# Side-chain preferences of an antibody Fv designed against a bacterial PIN domain protein

The target is a bacterial PIN domain-containing protein, and the sequence used here may represent a single domain of it.

Target sequence: MYRRIFLDANVIADIYDHNRPLYAQSKKALLYLSDNDNIKLFTSCDIITTLYYIFSKNDKSKALEAIMQINTLCQVVKFGNDEVMQSCILMKNNSNYKDLEDTIQYVMAKKVECDLILSNDKGFVSEDIKLMSTVEFSKNIE

The site is largely helical, combining a hydrophobic surface with charged residues and an adjoining loop. The binder is an antibody Fv.

Starting heavy and light chains: VH: EVTLKESGPALVKPTQTLTLTCTFSGFSLSEEGYIDGWIRQPPGKALEWLANILSNDFKIYNPSLKNRLTISKDTSKNQVVLTMTNMDPVDTATYYCARRRGFRRIVWGQGTMVTVSS VL: DIQMTQSPSSLSASVGDRVTITCLASEDIIFFVAWYQQKPGKAPKLLIYAASNLDSGVPSRFSGSGSGTDYTLTISSLQPEDFATYYCQQIYSINLTFGGGTKVEIK

Residues are numbered sequentially along each chain, not by an antibody scheme. Binder residues are marked heavy or light, and all others belong to the target. The structures and outcomes are computational predictions, untested by experiment.

Initially, heavy Phe103 lies against target Ile15, Leu30, Leu31, Ser34, Gln69 and Leu73, while heavy Arg104 forms salt bridges with Asp35 and Asp37. Light Ile30, light Phe32 and light Tyr92 gather around Tyr16. Each variant is built on and compared with the current lead, the best design up to that point.

1. Combining histidine in place of heavy Arg101, isoleucine in place of heavy Phe103 and isoleucine in place of light Tyr92 appears to impair predicted binding severely. The mutations remove one ring from the surface around Leu31 and another from Tyr16, Glu65 and Ala66. Lost packing is a plausible cause, but the complex cannot be modelled reliably and no mutation is isolated. The starting design remains the lead.

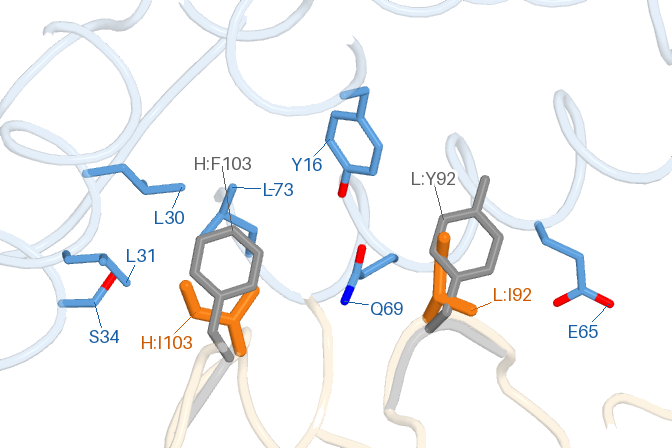
Isoleucines in place of heavy Phe103 and light Tyr92, with old side chains gray, new ones orange and target residues, including Tyr16, Leu31 and Gln69, blue. Each close-up shows one of several predicted models, with close polar atoms joined by dashes; the text goes by what most predictions agree on, which may be fewer bonds.

2. With tryptophan in place of light Ile30, predicted affinity decreases relative to the current lead. This CDR-L1 position still meets Tyr16 and now reaches Lys62 and Ala66, but light Tyr92 loses its packing against Tyr16, as does light Tyr49 against Asp35. The bulky indole may crowd its neighbours, and it is not kept.

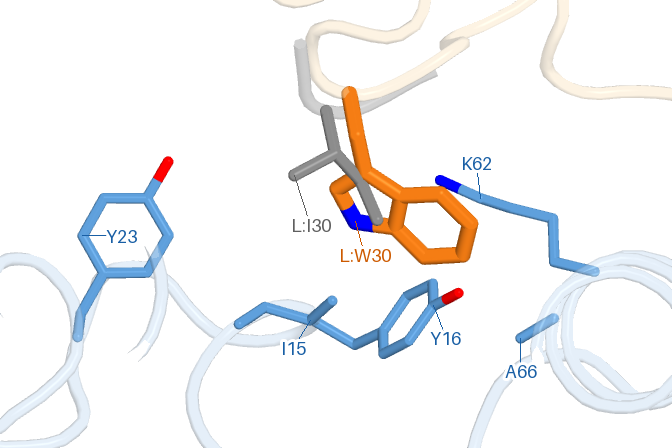
Tryptophan in place of light Ile30, with target Tyr16, Lys62 and Ala66.

3. For tyrosine in place of heavy Arg101, predicted affinity is essentially unaltered. In CDR-H3, the arginine grazes Asp37 and Ile39, whereas the tyrosine grazes Thr72. A new salt bridge from heavy Glu32 to Lys78 may offset one lost between heavy Arg104 and Asp37. The arginine stays.

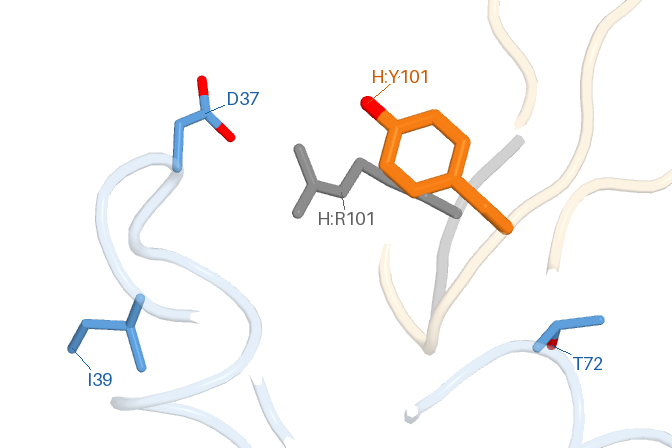
Tyrosine in place of heavy Arg101, with target Asp37, Ile39 and Thr72.

4. Consider tryptophan in place of heavy Ser55, which improves predicted binding. The CDR-H2 serine has no stable contact, and the tryptophan only brushes Thr72 and Cys74. Elsewhere, however, heavy Leu54 settles against Thr72, heavy Tyr34 hydrogen-bonds to Asp37, and heavy Arg101 bonds to the Ile39 backbone, although heavy Phe103 and heavy Arg104 give up some contacts. The benefit may therefore come from a shift in how the heavy chain sits. This variant becomes the current lead.

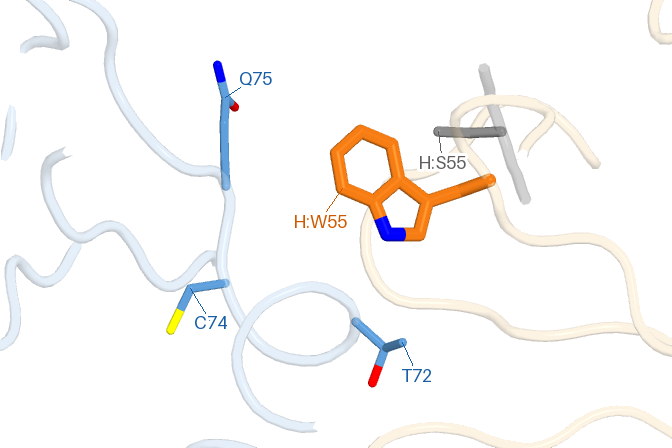
Tryptophan in place of heavy Ser55, with target Thr72, Cys74 and Gln75 and the earlier binder superimposed on the new pose.

5. The set of threonine in place of light Tyr92, lysine in place of light Ser93 and tyrosine in place of light Ile94 is predicted to underperform the current lead by a wide margin. In CDR-L3, the threonine keeps a backbone hydrogen bond to Gln69 but loses the ring's packing against Tyr16, Lys62, Glu65 and Ala66. The lysine loses the serine's hydrogen bond to Glu65. New bonds from light Tyr94 to Glu65 and Met68 apparently cannot compensate, though the individual effects are unresolved. The set is discarded.

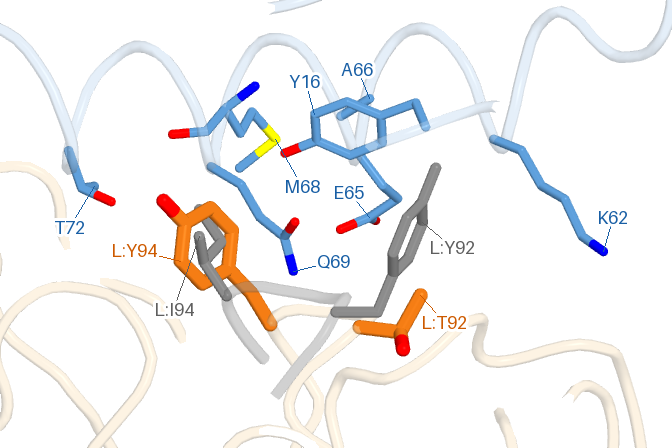
Threonine in place of light Tyr92 and tyrosine in place of light Ile94, with target Tyr16, Glu65, Met68 and Gln69.

6. In the variant with proline in place of heavy Tyr34, glutamate in place of heavy Arg101 and serine in place of light Asn53, the modelled interaction is weakened. The proline in CDR-H1 removes a hydrogen bond to Asp37, and the glutamate exchanges a bond to the Ile39 backbone for a negative charge near that same aspartate. The CDR-L2 position skims Leu31 either way. Repulsion and lost bonds may both contribute, and none of the mutations is retained.

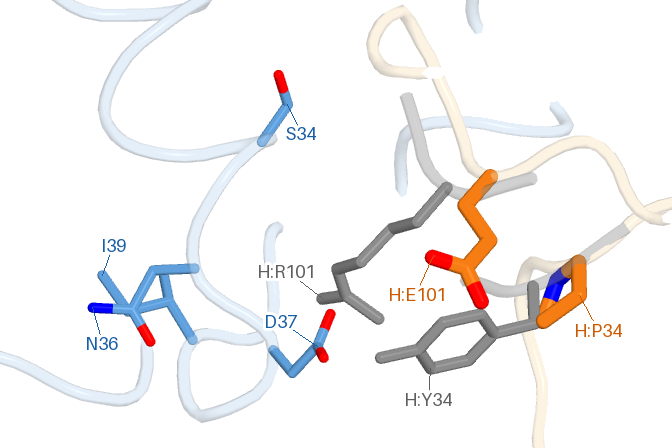
Glutamate in place of heavy Arg101 and proline in place of heavy Tyr34, with target Asn36, Asp37 and Ile39.

7. Leucine in place of light Ile91 appears to have no appreciable effect on predicted binding. This CDR-L3 residue bonds to Gln69 through its backbone, which probably explains why either side chain serves. Heavy Arg105 loses contact with Asp35 and Asp37 at no evident cost. The lead is unchanged.

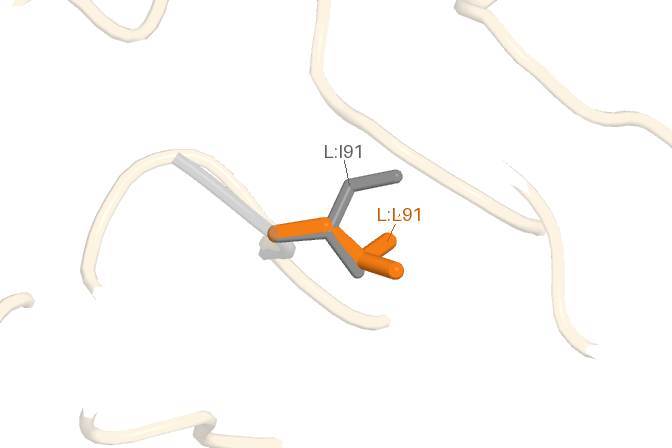
Leucine in place of light Ile91, with no target residue near enough to show.

8. With valine in place of light Phe32, predicted affinity falls sharply relative to the current lead. The CDR-L1 ring rests against Tyr16 and Gln69, whereas valine leaves Tyr16 and scarcely reaches Gln69. Other contacts rearrange, and the salt bridge from heavy Arg104 to Asp35 is lost. Valine is hydrophobic but seems too short to fill this space, and the phenylalanine stays.

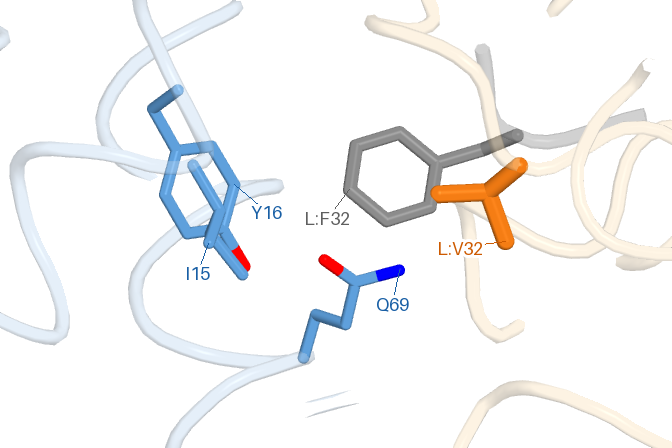
Valine in place of light Phe32, with target Ile15, Tyr16 and Gln69.

9. For aspartate in place of heavy Ile106, predicted affinity is about the same. Neither residue at this CDR-H3 position engages the target consistently. Light Tyr49 gains a hydrogen bond to Asp35, perhaps balancing the withdrawal of heavy Arg105 from Asp35 and Asp37. The mutation is not adopted.

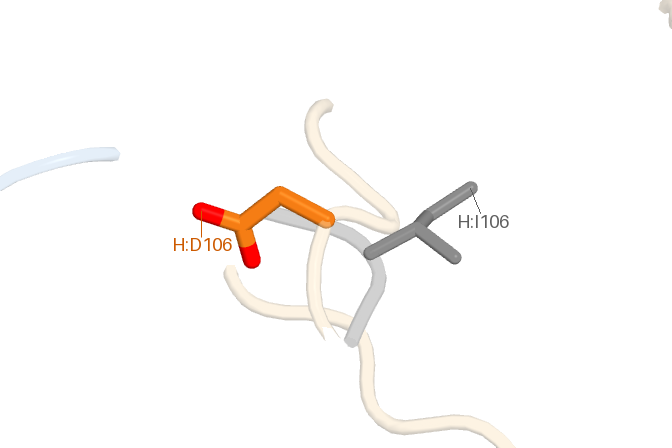
Aspartate in place of heavy Ile106, with no target residue close enough to draw.

10. Consider isoleucine in place of heavy Glu32, which leaves predicted binding much as it is. The CDR-H1 glutamate lightly touches Lys40 and Gln75, and the isoleucine finds no lasting partner. Hydrogen bonds gained elsewhere, to Thr72 and Ser34, may cancel those lost to Ile39 and Asp35. The current lead stands.

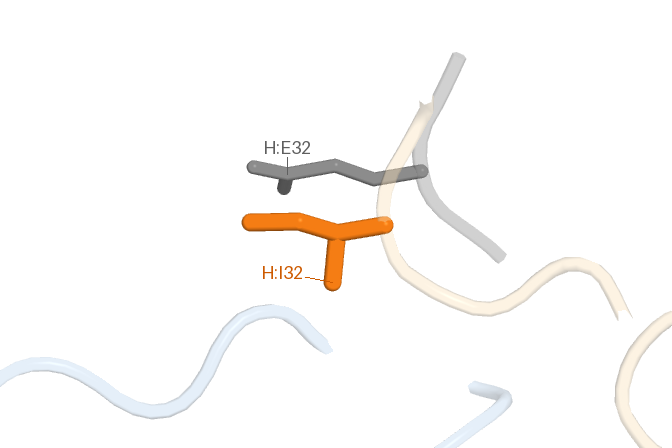
Isoleucine in place of heavy Glu32, with the earlier binder superimposed on the new pose and no target residue near enough to show.

11. The set of isoleucine in place of heavy Glu32, lysine in place of heavy Arg104 and phenylalanine in place of light Tyr92 is predicted to outperform the current lead. The isoleucine now nestles against Lys40, Phe42, Cys74 and Gln75. The lysine preserves the salt bridge to Asp35, and the phenylalanine preserves the tyrosine's packing without its hydrogen bonds. Heavy Trp55 and heavy Arg101 gain bonds to the backbones of Thr72 and Asn36 respectively, and light Asp28 pairs with Lys62. The added hydrophobic packing may help, but the isoleucine alone is neutral in variant 10, so the credit belongs to the combination. All three mutations enter the current lead.

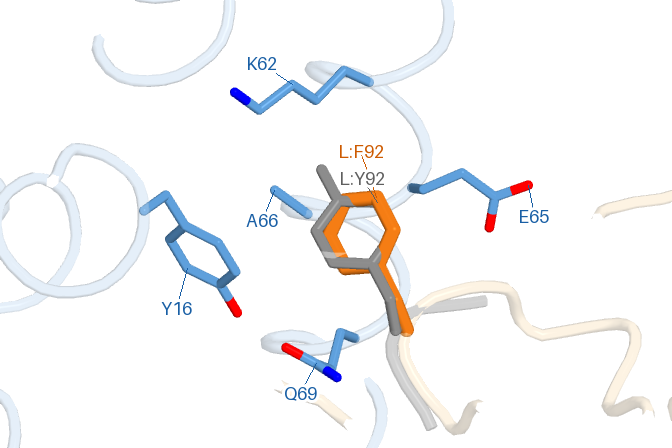
Phenylalanine in place of light Tyr92, with target Tyr16, Lys62, Glu65, Ala66 and Gln69.

12. In the variant with aspartate in place of heavy Ile106, now on the new lead, the modelled interaction is preserved. The position again makes no stable target contact, which probably explains its tolerance of a charge. The isoleucine stays.

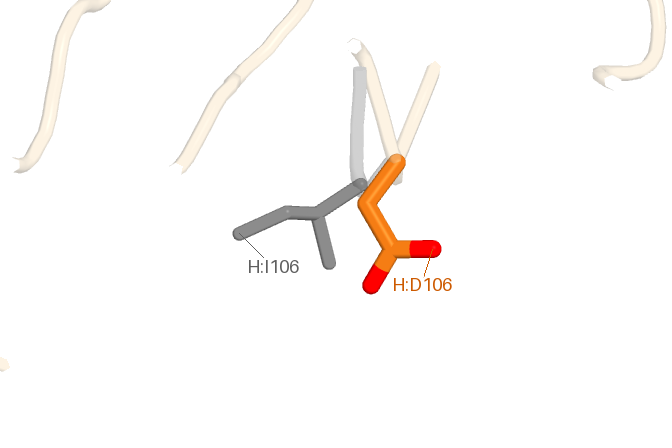
Aspartate in place of heavy Ile106, with no target residue within drawing range.

13. Arginine in place of light Tyr49 appears to make little difference to predicted binding. At this framework position, a glancing contact with Asp35 becomes a salt bridge. Among other shifts, heavy Ile32 loses its packing against Phe42, Cys74 and Gln75, which may offset the favorable charge pairing. The mutation is not carried forward.

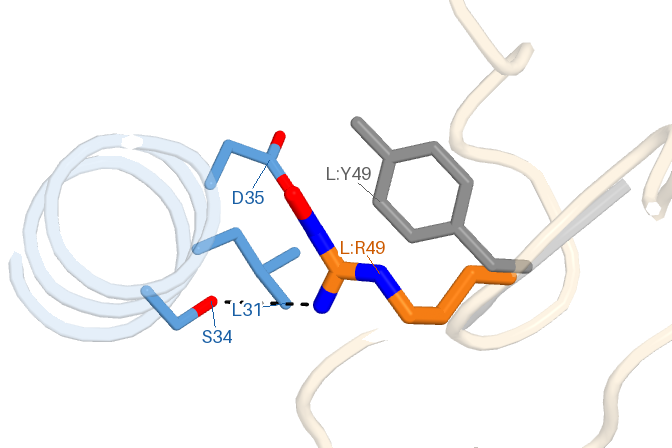
Arginine in place of light Tyr49, with target Leu31, Ser34 and Asp35.

14. With glutamate in place of heavy Phe27, predicted affinity is maintained near that of the current lead. The CDR-H1 phenylalanine has no persistent contact, while the glutamate brings a like charge near Asp37. Any repulsion may be balanced as heavy Phe103 reaches Ile15 and Leu73 and heavy Arg105 pairs with Asp35. The lead is unchanged.

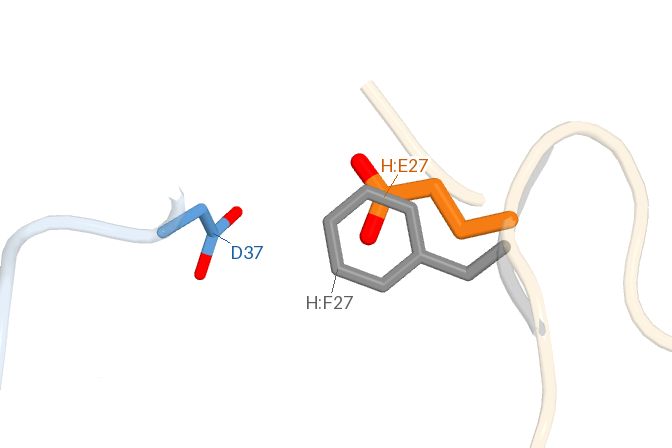
Glutamate in place of heavy Phe27, with target Asp37.

15. For aspartate in place of heavy Leu54, predicted affinity is effectively unaltered. Packing from CDR-H2 against Thr72 dwindles to a faint touch, while heavy Phe103 gains Ile15 and the backbone of light Phe92 bonds to Gln69. The leucine's contact seems dispensable, but the aspartate is not adopted.

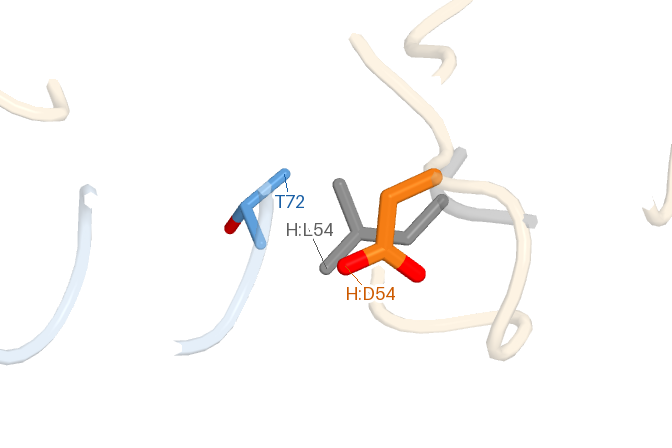
Aspartate in place of heavy Leu54, with target Thr72.

16. Consider leucine in place of heavy Phe103, which leaves predicted binding about level. Leucine keeps Leu31 and Gln69, trades Ser34 for Leu73 and bonds to Asp35 through its backbone, while heavy Ile35 loses its packing against Thr72. An aliphatic side chain thus seems adequate here, although this does not establish the effect of isoleucine in variant 1. The phenylalanine is retained.

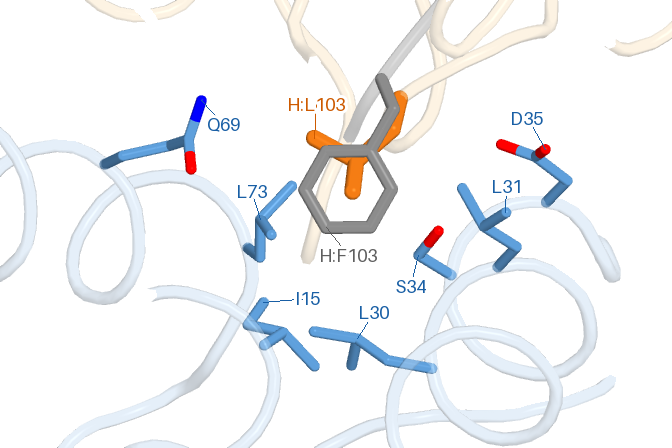
Leucine in place of heavy Phe103, with target Leu31, Ser34, Asp35, Gln69 and Leu73.

The best design overall is variant 11, which differs from the start by heavy Ile32, heavy Trp55, heavy Lys104 and light Phe92. It is predicted to bind far better than the starting design, and its interface is modelled with confidence.

Final heavy and light chains: VH: EVTLKESGPALVKPTQTLTLTCTFSGFSLSEIGYIDGWIRQPPGKALEWLANILWNDFKIYNPSLKNRLTISKDTSKNQVVLTMTNMDPVDTATYYCARRRGFKRIVWGQGTMVTVSS VL: DIQMTQSPSSLSASVGDRVTITCLASEDIIFFVAWYQQKPGKAPKLLIYAASNLDSGVPSRFSGSGSGTDYTLTISSLQPEDFATYYCQQIFSINLTFGGGTKVEIK

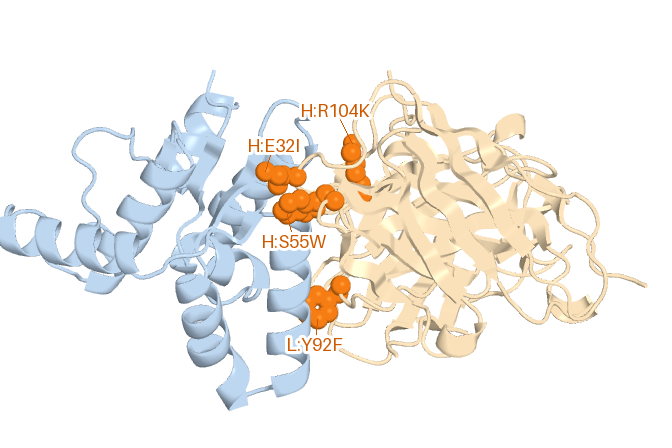
The whole final complex, with the target pale blue, the binder pale orange and side chains that differ from the start as orange spheres.

The predictions favor aromatic packing around target Tyr16. The clearest evidence is for phenylalanine at light position 32, while light position 92 accepts phenylalanine or tyrosine, and both combinations that remove its ring fare much worse. Light position 30 prefers isoleucine to tryptophan. Backbone hydrogen bonds from light positions 91 and 94 to Gln69 and Glu65 support this region in the best design.

On the heavy chain, the predictions favor tryptophan at position 55, phenylalanine or leucine at 103 against target Leu31, and a basic residue at 104 facing target Asp35. Isoleucine at heavy position 32 is favored only as part of its combination, and heavy positions 27, 54 and 106 tolerate acidic residues. The changes to avoid are shrinking the aromatic side chains beside Tyr16, crowding them with extra bulk and, more tentatively, trading hydrogen bonds to the Asp37 loop for a nearby negative charge.